Client: My target is a ubiquitin Mut7-C domain-containing protein from a marine sediment metagenome: MKIKVHLFGKLKELFQEEKSGDSYCIVINAKHQDTIQDVIKKIGISPKEISHAFLNHQYSSLDRKAKDKARLALFGRDMALIYGQYFPKIKD

My starting binder is this nanobody: QVQLVESGGGLVQAGGSLRLSCGASGTIISLFQMGWYRQASGKQRELVASISDDDTEVYADSVKGRFTISRDNAKNTVYLQMNSLKPEDTAVYYCKALRLTDDGREPYWGQGTQVTVSS

In silico complex, binder last:
Amino acid sequence: MKIKVHLFGKLKELFQEEKSGDSYCIVINAKHQDTIQDVIKKIGISPKEISHAFLNHQYSSLDRKAKDKARLALFGRDMALIYGQYFPKIKD
Amino acid sequence: QVQLVESGGGLVQAGGSLRLSCGASGTIISLFQMGWYRQASGKQRELVASISDDDTEVYADSVKGRFTISRDNAKNTVYLQMNSLKPEDTAVYYCKALRLTDDGREPYWGQGTQVTVSS
């Protein structure tokens, strides 16, 4: 199951020492039934470092199952916003 | 004491292939997320590929199915198969072992092996 992961903010520093202003993109060959949280751990990020996750542009809880060929956007704590009021969080 | 030693680097023509090896001592690699990073002269060190303890593979988008990471737990060794090499792949390649803990991350690095891709 192939997922493109876009990393924003300080999360990029885990994968490169210098940054541009753009997101950093990696591809993970995830296992069937992996959640967003499982993907986060397997790419070397502690779930505690995640402020927001979007799966296919939908604001999502970390326990949501990942989807084949999905786009996953991950935002670090440096990018925390007032958010629950604007987007319903999708759960499995 | 974890020690990582890379080998297999060298000079290769564009379009060619190389296989890098990373031998580990002082630990069992099956306990770690293993990976390869690279750093070109004057540039940032960046992820190339990693493999989790359950063999889940991660790749930088820039290596688009040209590179394959694998490991052999019996030999305590991680490999990077690099195909269709381009001059832009020229860099020092570093092996990394990463253990995630409740308190953070414990990274270990090798000394690096030079890969040079000529046009």

Where does it sit?

Consultant: Numbering each chain sequentially, binder E57, Y59 and D61 pair backbone to backbone with the target strand at N29, V27 and C25. CDR2 also covers target I26, I28 and K42, framework Y37 and L47 meet target F15, and CDR3 reaches target G44 and E49. All structures and binding effects here are computed rather than measured.

Client: Does the D54E/L100M/R105M variant hold the target more tightly?

Consultant: Seemingly not; its predicted grip loosens greatly, and no reliable pose emerges. Originally, binder D54 and R105 form salt bridges with target K42 and E49, while L100 rests against target K41 and G44. Methionine cannot replace arginine's charge, which may contribute. The start remains the working design.

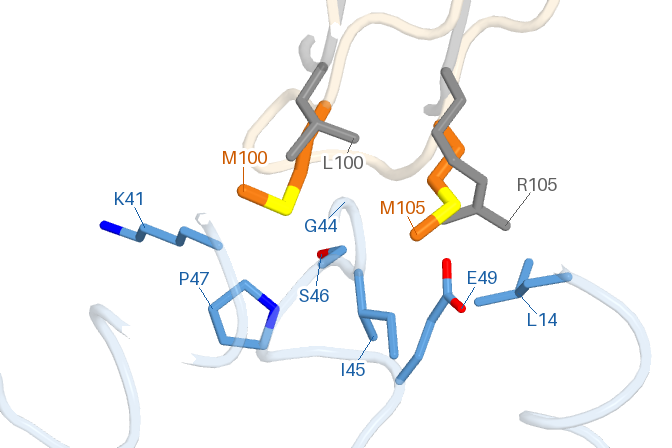
L100M/R105M near target L14, K41, G44 and E49, with old side chains gray, new ones orange and target residues blue. Each close-up shows one of several predicted models, with close polar atoms joined by dashes; the text follows the consensus of the predictions, so the two can differ.

Client: Does Q33I/D102A/E106I make it a weaker binder?

Consultant: Not weaker; predicted stronger, in fact, so this becomes the working design. Binder Q33 only grazes the target, whereas I33 packs against target K42, plausibly suiting lysine's hydrocarbon stem. Binder A102 skims target S46 and K48, and position 106 makes no lasting contact either way. No edit earns the credit alone.

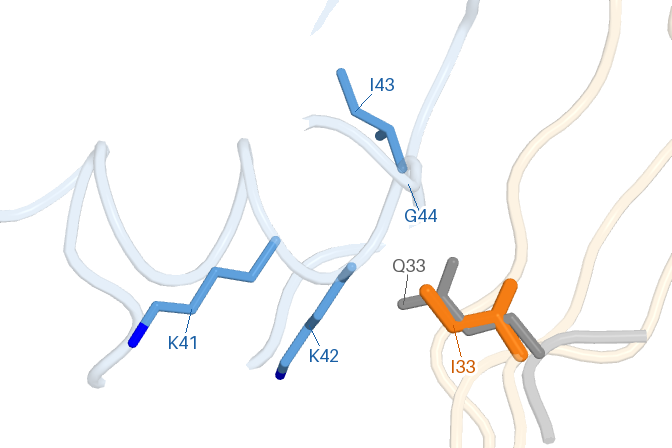
Q33I beside target K41, K42, I43 and G44.

Client: Does Y59F/L98R/L100Y improve binding, or is it a liability?

Consultant: It's a large predicted liability, with no trustworthy pose, and is dropped. Binder L98 and L100 both lie against target G44, where a long cation or bulky ring may fit poorly. Binder Y59 bonds through its backbone, which phenylalanine could in principle preserve.

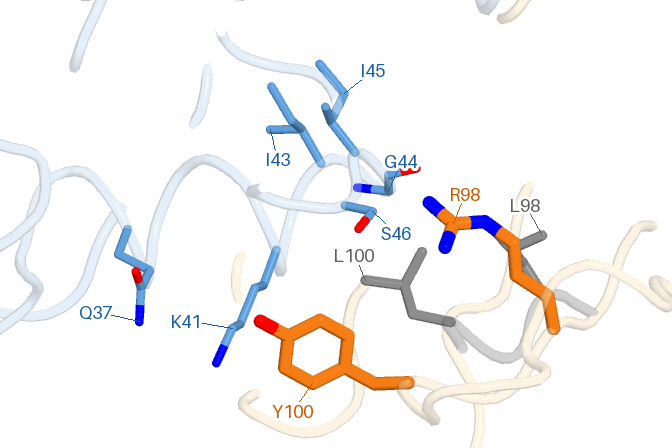
L98R/L100Y laid onto the earlier pose, near target K41 and G44.

Client: Does T56K/Y59F/L100E tighten the hold?

Consultant: Apparently not; the modelled hold is far looser, so the working design stands. Binder T56 touches target I28 and hydrogen-bonds to target K42, which lysine might repel. Glutamate also puts charge where binder L100 offers nonpolar packing. Without a dependable new pose, these remain inferences.

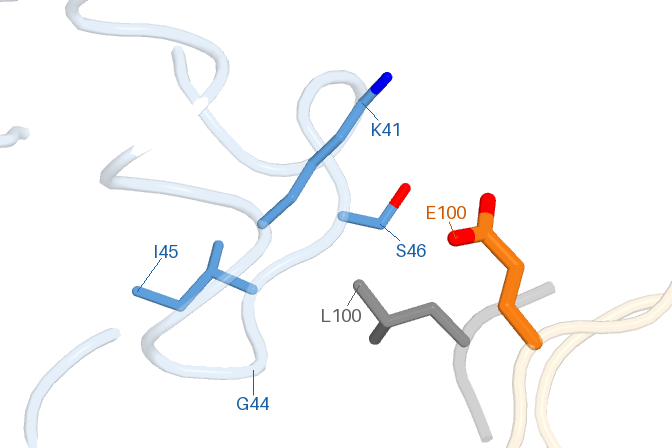
L100E laid onto the earlier pose, near target K41, G44 and I45.

Client: Might D54Q/T56Y/A102D weaken the binder?

Consultant: Yes, it's predicted to be much weaker, and isn't kept. Its placement is uncertain, but glutamine lacks the charge that binder D54 pairs with target K42, and tyrosine may crowd threonine's spot between target I28 and K42.

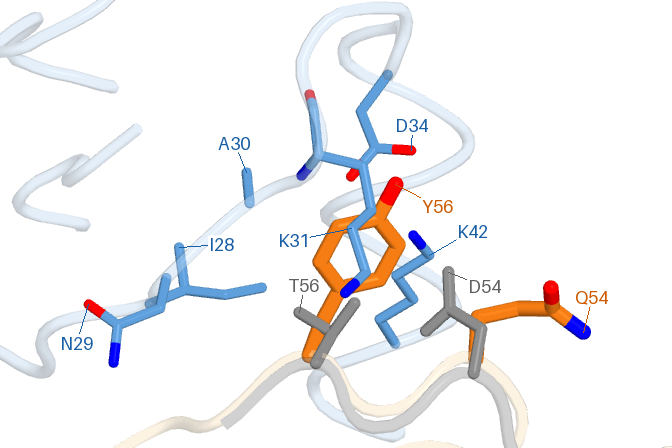
D54Q/T56Y laid onto the earlier pose, near target I28, K31 and K42.

Client: Is S30R/A102D an improvement or a liability?

Consultant: It improves predicted binding, and both edits carry forward. Where alanine only brushes the target, binder D102 makes a backbone hydrogen bond with target S46. Binder position 30 has no steady contact before or after. The new bond may help, though the edits aren't separated.

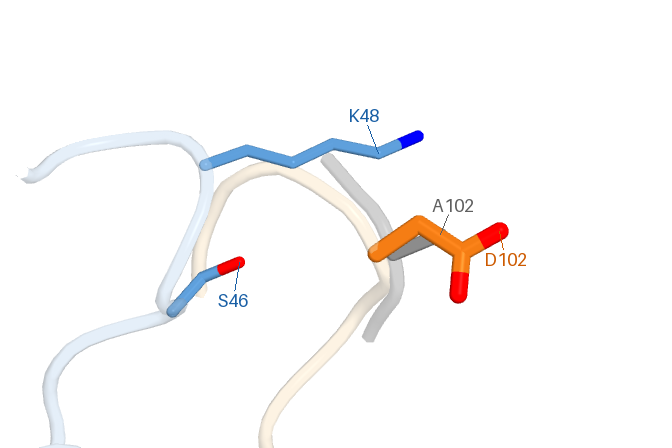
A102D beside target S46 and K48.

Client: Does the D54E/V58N/D102Q variant grip more firmly?

Consultant: Seemingly not; its computed grip falls sharply, leaving no clear pose, and it's discarded. Binder V58 lies on target I26 and I28, a greasy surface probably ill suited to asparagine. The other edits may disturb binder D54's salt bridge and D102's bond with target S46.

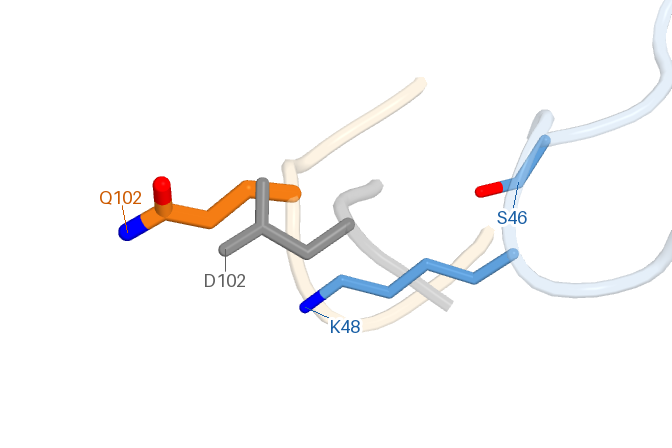
D102Q laid onto the earlier pose, near target S46 and K48.

Client: Could you tell me whether S52W/V58L/Y59D weakens binding?

Consultant: Yes, predicted binding is far weaker, so nothing carries forward. Binder S52 sits against target K42, where tryptophan may be too large. Leucine reshapes the contact with target I26 and I28, and aspartate, a poor strand former, might unsettle pairing with target V27. No convincing pose distinguishes these possibilities.

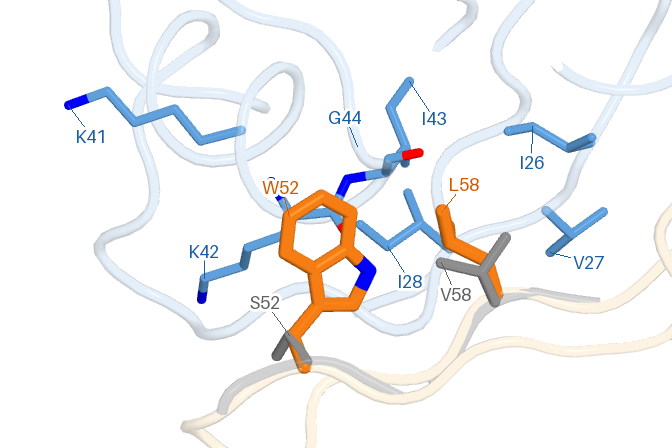
S52W/V58L laid onto the earlier pose, near target I26, I28 and K42.

Client: Does I28S/R30S in the binder help or hurt?

Consultant: Neither; it's about neutral in the prediction, and the working design keeps I28 and R30. Neither CDR1 position steadily touches the target, before or after. That suggests the arginine isn't essential to the earlier gain.

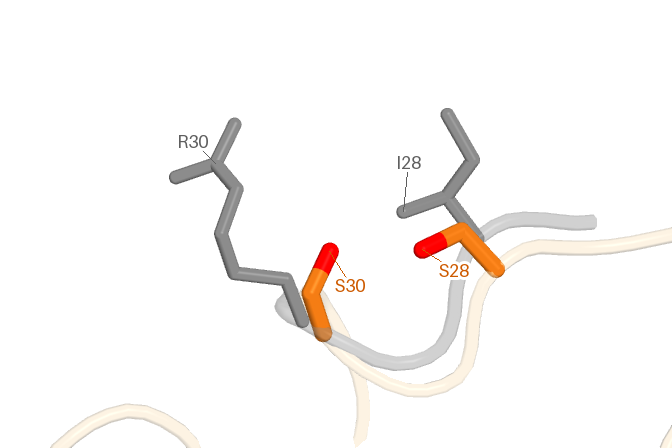
Binder I28S/R30S, with no target residue close enough to draw.

Client: Does S52R/D54S/T56A hold on more tightly?

Consultant: It seems not; the predicted hold is much looser, with no settled pose, and the variant is set aside. All three original residues contact target K42. The edits remove its salt-bridge partner and threonine's hydroxyl while adding positive charge nearby, probably a poor setting for lysine.

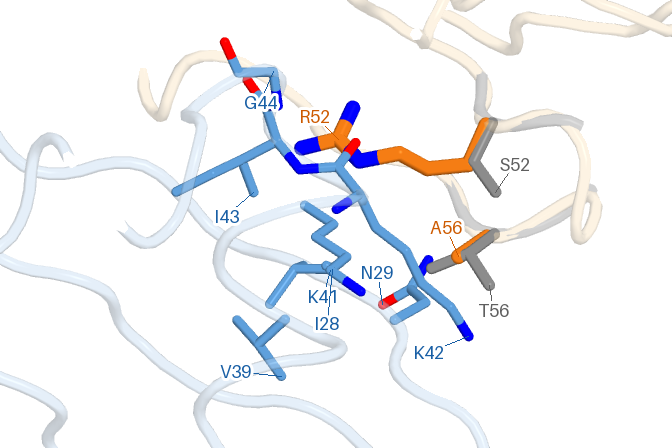
S52R/T56A laid onto the earlier pose, near target I28, K41 and K42.

Client: Would V58K/L100W make a weaker binder?

Consultant: Yes, far weaker by prediction, so the working design stays. Lysine brings charge to the hydrophobic patch at target I26 and I28, and tryptophan may overfill leucine's place along target K41, G44 and I45. The variant can't be placed reliably, so either could be responsible.

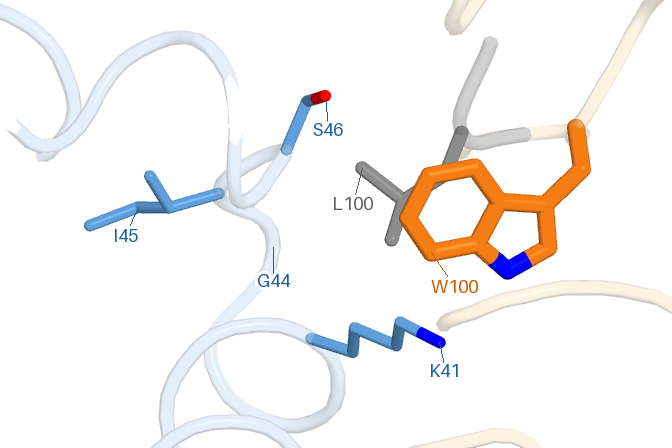
L100W laid onto the earlier pose, near target K41, G44 and I45.

Client: Does I28S/L31P/D102A improve binding, or set it back?

Consultant: It improves computed binding and becomes the working design. Binder A102 gives up the hydrogen bond with target S46, while binder L100 gains packing on that serine. Binder positions 28 and 31 still lack steady contacts. Proline might shape CDR1 favorably, but the contacts don't clearly explain the gain.

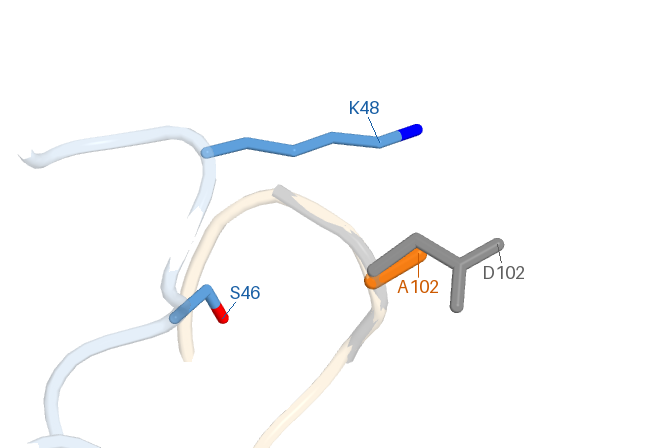
D102A beside target S46 and K48.

Client: Does the V58P/R105H variant take a tighter hold?

Consultant: Seemingly not; its modelled grip slackens greatly, no credible pose remains, and it's dropped. Binder R105 touches target L14, hydrogen-bonds to the backbone of G44 and pairs with E49. Shorter, mostly neutral histidine is unlikely to do all that, and proline may distort the binder's pairing strand.

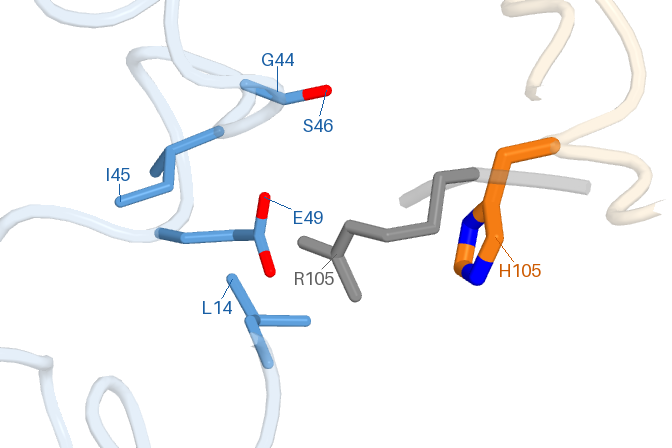
R105H laid onto the earlier pose, near target L14, G44 and E49.

Client: I wonder whether E57N/R105Y makes it weaker.

Consultant: Yes, much weaker in the prediction, and it isn't adopted. Binder N57 keeps the backbone pairing with target N29, adding a hydrogen bond and packing there. Binder Y105 lies on target G44 and I45 and bonds to the backbone of S46, but arginine's L14 contact and E49 salt bridge disappear. Binder L100 also loses target I45 and S46. Gains elsewhere, including a salt bridge from binder D61 to target K4, apparently don't compensate.

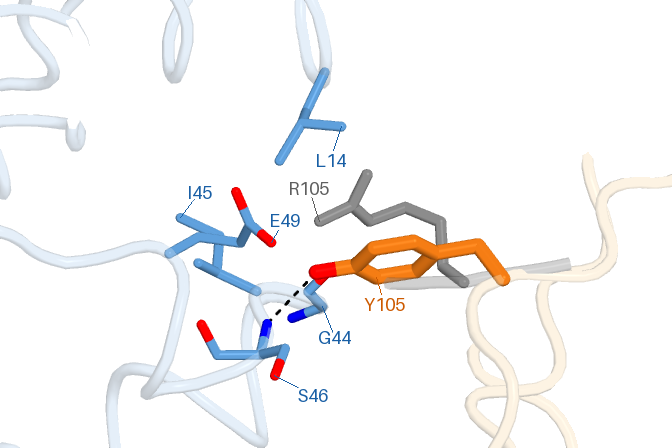
R105Y among target L14, G44, I45, S46 and E49.

Client: Is T56N/A102Q/R105Y a benefit or a liability?

Consultant: A severe predicted liability, with no dependable pose, so it's left behind. Tyrosine again removes the charge facing target E49, and asparagine may pack less well than threonine against target I28 and K42. Binder A102 has little contact to lose.

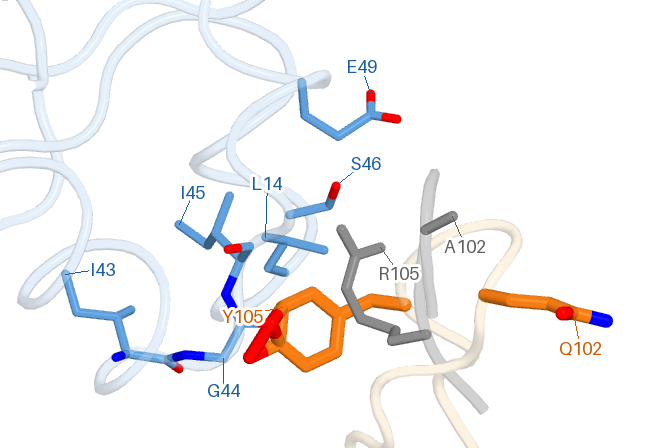
A102Q/R105Y near target L14, G44, S46 and E49.

Client: Does I33Y/V58L strengthen the grip?

Consultant: Apparently not; the expected grip is far weaker and the pose unresolved, so the working design stands. Tyrosine may be too bulky where binder I33 meets target K42. Leucine keeps position 58 hydrophobic but branches differently from valine, so shape might matter against target I26 and I28.

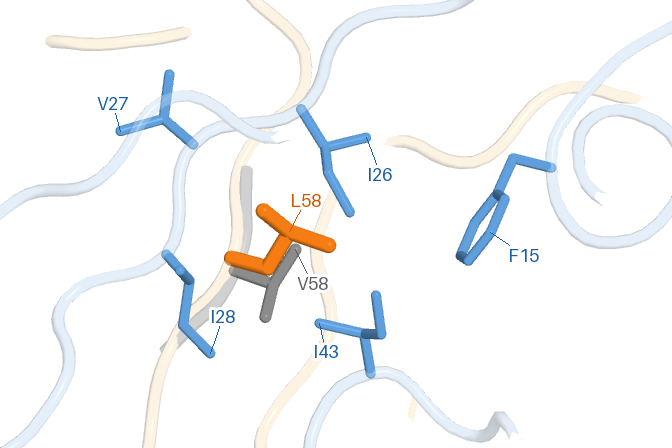
V58L laid onto the earlier pose, near target I26, I28 and I43.

Client: Does A102D/G104T/I106T leave the binder weaker?

Consultant: Not weaker, just about equivalent by prediction, and the working design is unchanged. Binder D102 merely skims target S46 and K48, as alanine does; T104 loses glycine's faint contacts, and position 106 still has no steady partner. Elsewhere, binder V58 gains target I43 while binder L100 loses target S46.

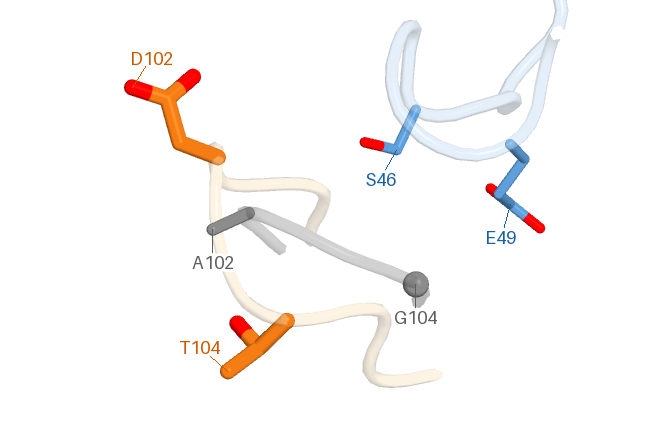
A102D/G104T near target S46 and E49.

Client: Which design comes out best?

Consultant: The working design, carrying I28S/S30R/L31P/Q33I/D102A/E106I. It has a confidently modelled interface and far better predicted binding than the start: QVQLVESGGGLVQAGGSLRLSCGASGTSIRPFIMGWYRQASGKQRELVASISDDDTEVYADSVKGRFTISRDNAKNTVYLQMNSLKPEDTAVYYCKALRLTADGRIPYWGQGTQVTVSS

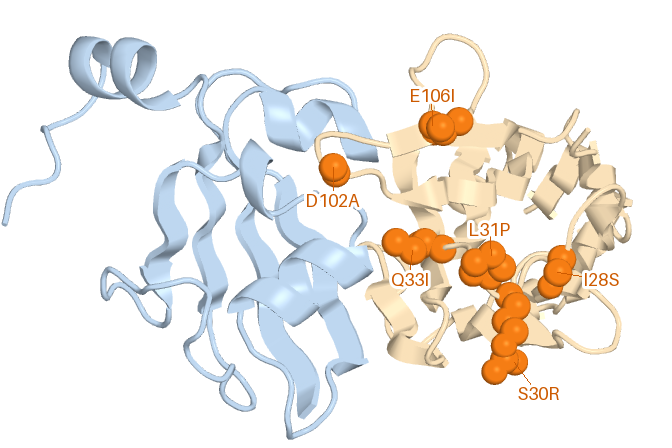
The whole final complex, target pale blue and binder pale orange, with side chains that differ from the start as orange spheres.

Client: What does this target want from a binder?

Consultant: The predictions favor keeping the core: binder E57 and Y59 pairing with the target strand, compact hydrophobic V58 on target I26 and I28, and framework Y37 and L47 on target F15. Around target K42, they favor the binder's small S52, acidic D54, hydroxyl-bearing T56 and aliphatic I33. In CDR3, they favor leucine at 100 along target K41 and G44 through S46, and arginine at 105 reaching target E49.

They argue against bulk or positive charge beside target K42, polar or reshaped side chains at binder 58, rings or charge at 100, and losing arginine at 105, though these lessons all come from combined edits. The predicted gains come with edits around the rim, in CDR1 and at binder 102 and 106, with no consistent preference between alanine and aspartate at 102.